The surface this nanobody covered had a greasy helical face at its center, a stretch of exposed backbone alongside, and charged side chains around the rim. It belongs to an RNA 2'-phosphotransferase from an unclassified Caudoviricetes virus.

Target sequence: MKLYHATDFDNLGKILAEGLKPSAGVIYLAESYEKALAFLSLRNVDTIVVLELEVDIEKCTESFDHNEKMFCSLFHFDTCRAWTYDKTIEVDDIDFSKARKYDRK

Starting nanobody: QVQLQESGGGLVEAGGSLRLSCLGSGLTEEFDFVGWFRQAPGKEREFVASIIFGRGSTNYADSVKGRFTISRDNAKNTVYLQMSSLKPEDTAVYYCAGFSGGRPVVWGQGTQVTVSS

All structures and binding outcomes here are computational predictions, not experimental measurements. Numbering runs sequentially along each chain, without an antibody scheme.

At the start, the binder's CDR1 and framework lay across the target's F9, L12, G13 and L16. CDR2 reached toward the target's acidic D10 and D46, and CDR3 ran along target residues F96 to A99. Each trial edited the running best, initially this starting design.

Trial 1 was G101->S + G102->F, in CDR3. The binder's G101 grazed the target's A99, and G102 made a backbone-to-backbone hydrogen bond with it. For this variant, we'd expect binding to be far weaker than the running best's. The model could not place it with confidence. A phenyl ring may be hard to fit where two backbones meet, though the edits weren't tested separately.

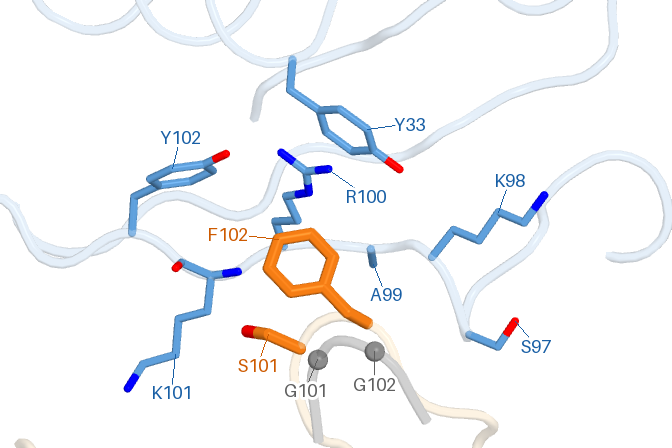
G101->S + G102->F near the target's S97 to K101, with old side chains in gray, new ones in orange and target residues in blue. The close-ups each come from a single predicted structure, whose polar contacts are dashed; the text goes by what most predictions agree on, which may be fewer bonds.

Trial 2 combined I52->L + S57->Y + P104->L. The binder's I52 rested on the target's F9 and D10, S57 hydrogen-bonded to that D10, and P104 lay against the target's S97. My read on the prediction: probably a large loss in affinity. No reliable binding mode emerged. Reshaping a hydrophobic contact, enlarging a small polar residue and loosening a loop could each have contributed.

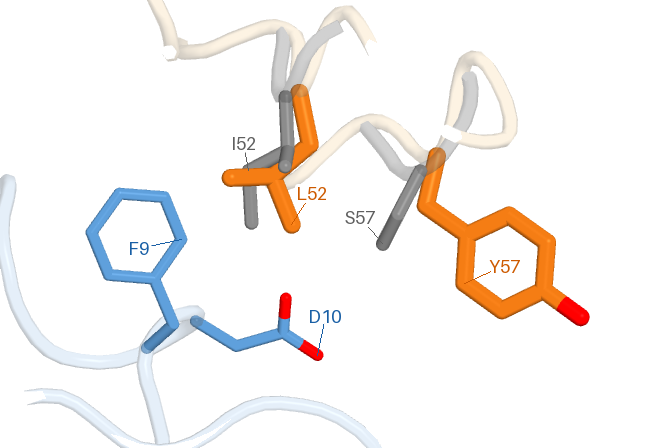
I52->L and S57->Y beside the target's F9 and D10.

Trial 3 was F33->Y + G101->I. The binder's F33 sat on the target's F9, L12, G13 and L16, while G101 only brushed the target's A99. Think of this pair as a major predicted downgrade to binding. Its position on the target was uncertain. Tyrosine might have put a hydroxyl into a greasy patch, or branched isoleucine might have strained CDR3.

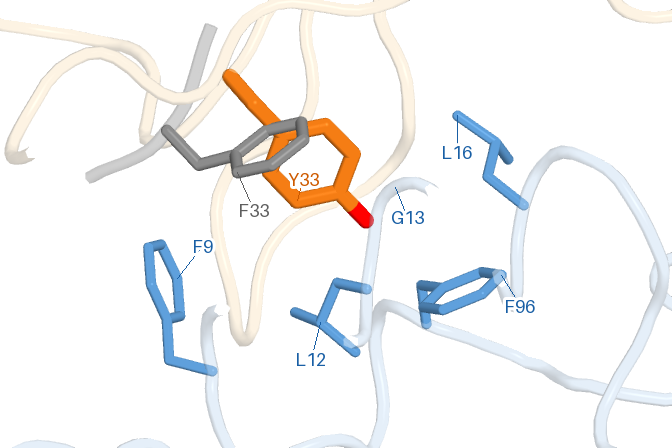
F33->Y among the target's F9, L12, G13, L16 and F96.

Trial 4 paired S57->T + F99->I. The binder's S57 hydrogen-bonded to the target's D10, and F99 pressed against the target's F9, L12 and A99. The expected effect on affinity was strongly detrimental, and the model found no convincing complex. Threonine keeps serine's hydroxyl, so I suspect the lost ring: isoleucine is hydrophobic but covers less surface.

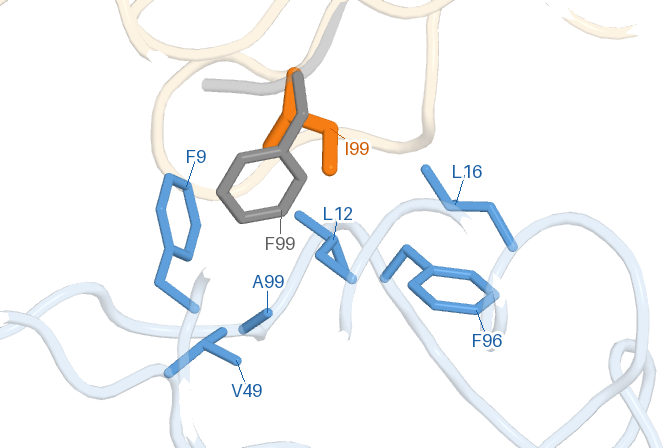
F99->I with the target's F9, L12, F96 and A99.

Trial 5 was F33->P + G102->R, changing the binder's ring on the target helix and its backbone link to the target's A99. We'd expect this variant to bind much more weakly than the running best. It had no dependable placement. Proline removes a broad packing surface, and arginine brings positive charge near the target's R100 and K101, so either could have hurt.

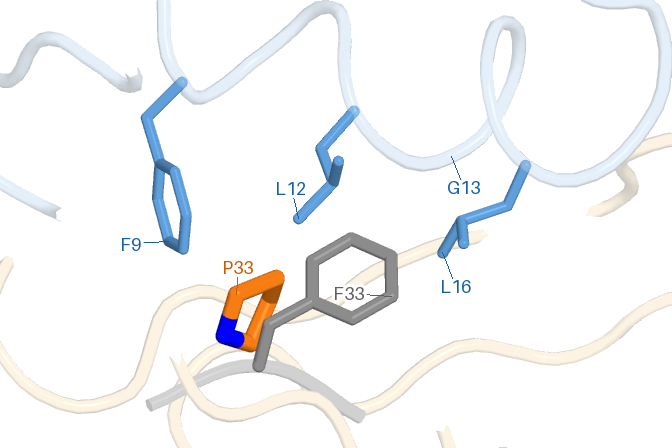
F33->P facing the target's F9, L12, G13 and L16.

Trial 6 made one edit, R55->F. This CDR2 arginine leaned on the target's D46 and formed a salt bridge with it. Here's my read of the model: probably a steep drop in affinity. The variant did not dock convincingly. This acidic edge of the target likely suits a flexible, positively charged side chain, and phenylalanine offers neither charge nor hydrogen bonds.

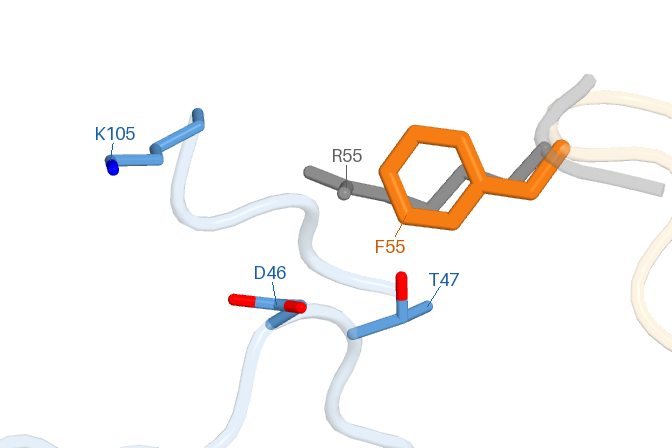
R55->F near the target's D46, T47 and K105.

Trial 7 took I52->L alone, at the binder position touching the target's F9 and D10. Consider it a big downgrade to predicted binding. Leucine kept the target's F9 and traded D10 for T47. Elsewhere, the binder's D32 came off the target's F9, and F33 came off the target's L12. The binder's N59 stopped packing against the target's D10 but hydrogen-bonded to its backbone. Moving the branch point of one side chain apparently disturbed its neighbors' fit, which might also account for trial 2.

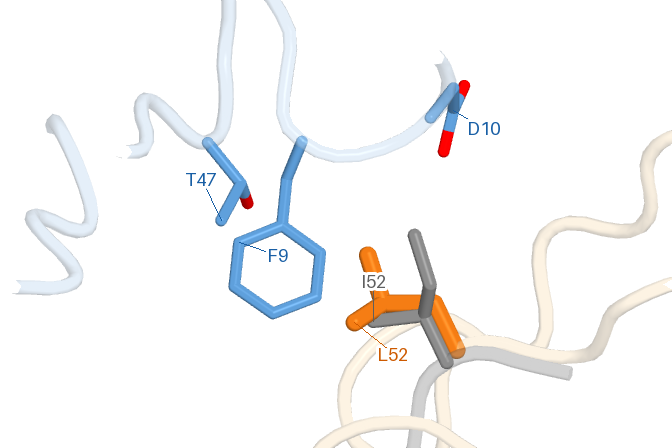
I52->L with the target's F9, D10 and T47.

Trial 8 was F33->I + R103->V. The binder's F33 covered the target helix from F9 to L16, and R103 made a backbone hydrogen bond with the target's S97. The computed effect on affinity was severely detrimental, with no trustworthy structure of the complex. Valine can make the same backbone bond in principle, which points tentatively to the loss of the flat ring at binder position 33.

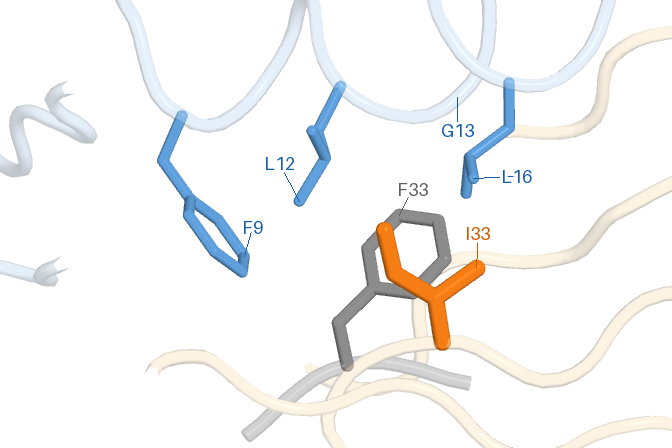
F33->I against the target's F9, L12, G13 and L16.

Trial 9 joined R55->S + G102->F, at the binder's salt bridge to the target's D46 and its backbone bond to the target's A99. Here we'd expect binding well below the running best's. The model was unsure where the variant would sit. Serine is short and uncharged, and phenylalanine may again have crowded the paired backbones.

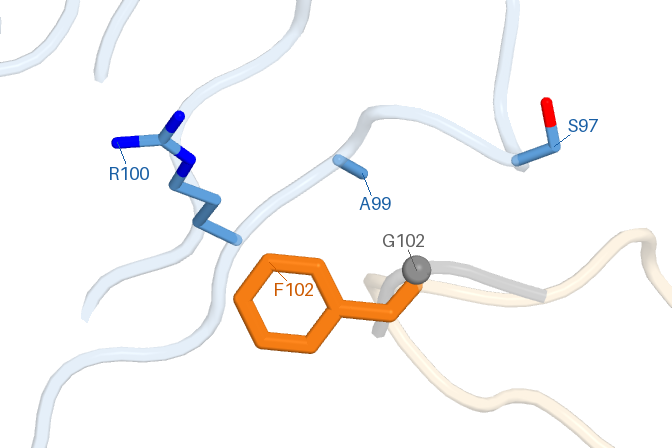
G102->F beside the target's S97, A99 and R100.

Trial 10 was S57->R + F99->N + V105->L. The binder's S57 bonded to the target's D10, F99 touched the target's F9, L12 and A99, and V105 met the target's F96. My read is a probable large loss in predicted affinity. No clear binding mode appeared. Small, polar asparagine seems a poor match for that hydrophobic spot, but three simultaneous edits left the cause open.

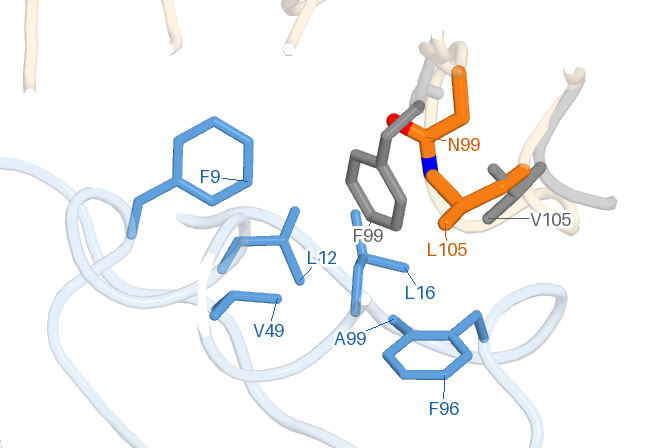
F99->N and V105->L near the target's F9, L12, L16, F96 and A99.

Trial 11 was F33->W + F53->L. The binder's F33 lay on the target's F9, L12, G13 and L16, whereas F53 had no lasting contact. Think of this pair as a predicted upgrade to binding, and it became the running best. Tryptophan touched the same target residues, and L53 stayed clear. The binder's R55 gained a hydrogen bond to the target's T47, and N59 gained one to the backbone of the target's D10. The binder's D32 left the target's F9, and I52 left the target's D10. A wider ring plausibly fitted the flat space over the target's G13, though L53 may have helped indirectly.

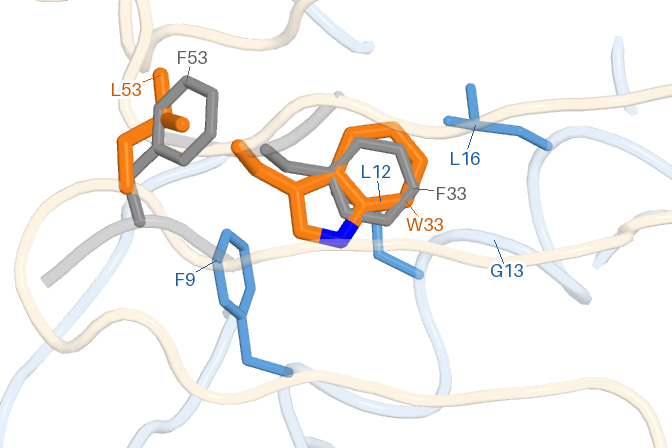
F33->W + F53->L, with the target's F9, L12, G13 and L16.

Trial 12 was G102->P + R103->K. In the running best, the binder's G102 now made its backbone bond with the target's S97, and R103 skimmed the target's F96 and S97. The predicted effect on affinity was highly detrimental, and the variant could not be placed reliably. Proline lacks a backbone NH and restricts the chain's shape, making it a likelier cause than the conservative lysine swap.

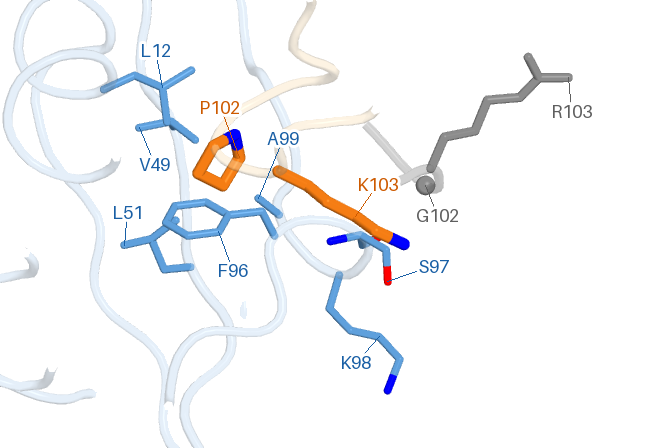
G102->P + R103->K alongside the target's F96, S97, K98 and A99.

Trial 13 was F99->W, at the binder ring contacting the target's F9, L12 and A99. For this variant, we'd expect binding to be stronger than the running best's, and the edit was carried forward. Tryptophan kept those contacts, reached the target's K101 and hydrogen-bonded to the backbone of the target's F96. The bond between the binder's G102 and the target's S97 disappeared. Indole offers both more surface and an NH donor, which seem to have outweighed that loss.

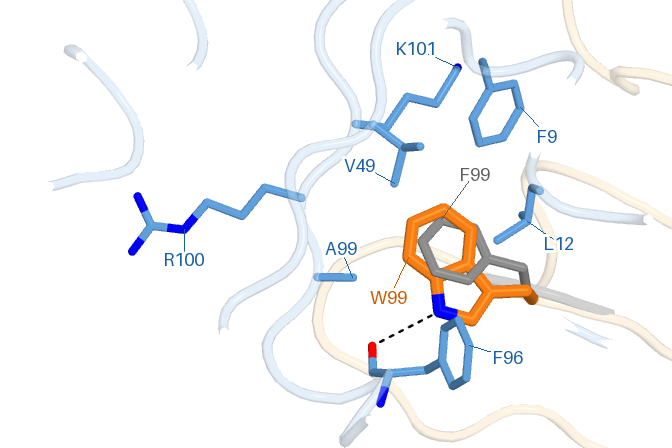
F99->W among the target's F9, L12, F96, A99 and K101.

Trial 14 paired R55->K + V105->I. By then, the binder's R55 hydrogen-bonded to the target's T47, and V105 rested on the target's L16 and F96. My read on the prediction: probably no real difference in affinity, so the running best stayed. Lysine kept the hydrogen bond and added a salt bridge to the target's D103, while isoleucine matched valine's contacts. Both preserved the original chemistry, and an exposed salt bridge may add little when water competes for the charges.

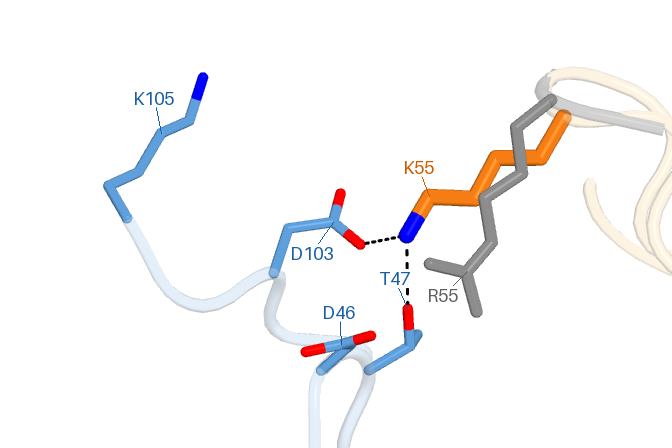
R55->K near the target's D46, T47 and D103.

Trial 15 was W99->L + P104->L. The binder's W99 touched the target's F9, L12, A99 and K101 and bonded to the backbone of the target's F96, while P104 sat on the target's S97. Count this as a sharp downgrade to expected binding. The model settled on no firm arrangement. Leucine lacks tryptophan's breadth and its donor, and losing proline may also have loosened CDR3.

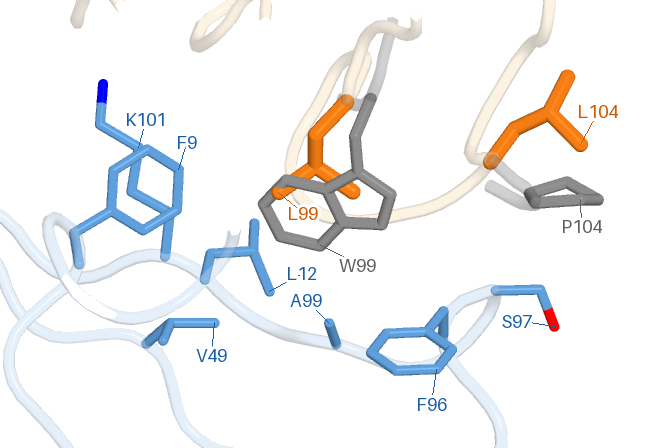
W99->L + P104->L with the target's F9, L12, F96, S97, A99 and K101.

Trial 16 combined G54->D + S100->A + G101->S. The binder's G54 and S100 had no consistent target contacts, and G101 lightly touched the target's A99. The computed effect on affinity was beneficial, and all three edits entered the running best. The binder's D54 formed a salt bridge with the target's K101, despite lying near the target's negatively charged D103. The binder's S101 packed against the target's R100 and K101 and hydrogen-bonded to the latter's backbone. Its neighbor A100 made no steady contact, but W99 now reached the target's R100 too. The edits share the credit, though serine's presence here suggests that G102->F was the problem in trial 1.

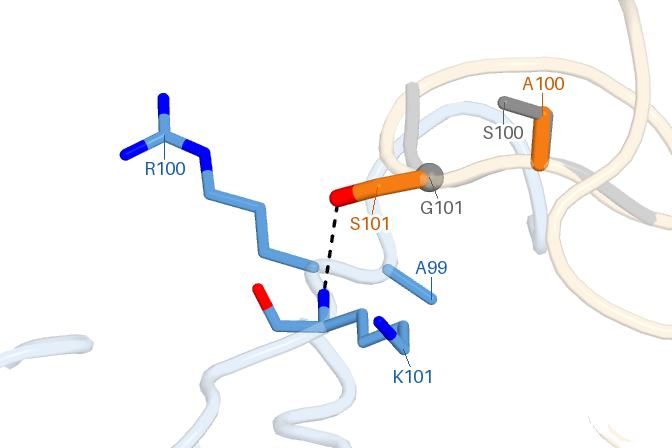
G101->S and S100->A near the target's A99, R100 and K101.

Trial 17 was G102->N + R103->S. The binder's G102 was again backbone-bonded to the target's A99, and R103 made only glancing contact with the target's F96 and S97. We'd expect binding on par with the running best's, so neither edit was kept. Asparagine preserved the backbone bond and added packing and a hydrogen bond with the target's R100. Serine remained as peripheral as arginine. Asparagine can adopt some glycine-like backbone shapes, which may be why it was tolerated, but the contacts don't explain why its extra interactions brought no gain.

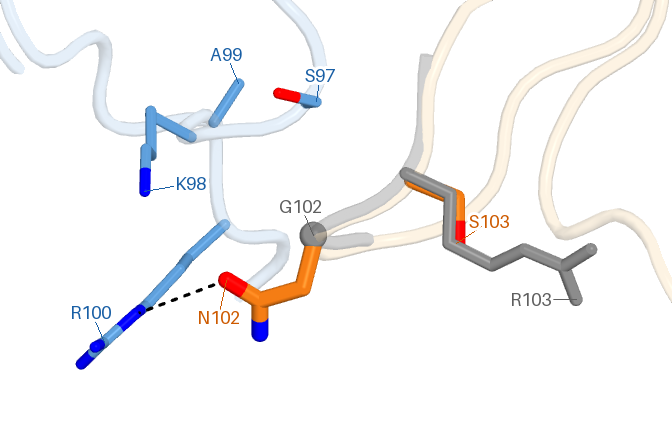
G102->N + R103->S beside the target's S97, K98, A99 and R100.

The best design overall came from trial 16 and carried F33->W + F53->L + G54->D + F99->W + S100->A + G101->S. It was predicted to bind far better than the starting nanobody, with a confidently modelled interface.

Final sequence: QVQLQESGGGLVEAGGSLRLSCLGSGLTEEFDWVGWFRQAPGKEREFVASIILDRGSTNYADSVKGRFTISRDNAKNTVYLQMSSLKPEDTAVYYCAGWASGRPVVWGQGTQVTVSS

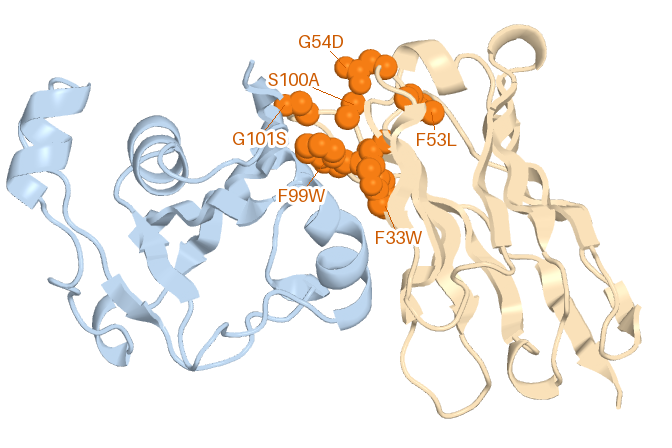
The whole final complex, with the target in pale blue, the binder in pale orange and side chains that differ from the start as orange spheres.

For this target, the predictions favor broad aromatic side chains at binder positions 33 and 99, covering the hydrophobic patch around the target's F9 and L12. Tryptophan did best at both, although only at 99 was it tested alone. Every variant with a smaller residue at either position fared badly, as did the one with tyrosine at 33, always alongside other edits. The binder's F37, R45 and F47, never varied, completed the cover of the target helix from G13 to A17.

In the binder's CDR2, the predictions favor isoleucine over leucine at 52 and a long, positive side chain at 55, near the target's D46, T47 and D103. Aspartate at 54, facing the target's K101, belonged to a favorable combination.

In the binder's CDR3, they favor close backbone pairing with the target's A99 to K101, with serine at 101, glycine or asparagine at 102, and valine or isoleucine at 105 against the target's L16 and F96. The binder edits to avoid are leucine at 52 and phenylalanine at 55. On less direct evidence, the predictions also argue against bulky residues or proline at 102, and against replacing S57 or P104.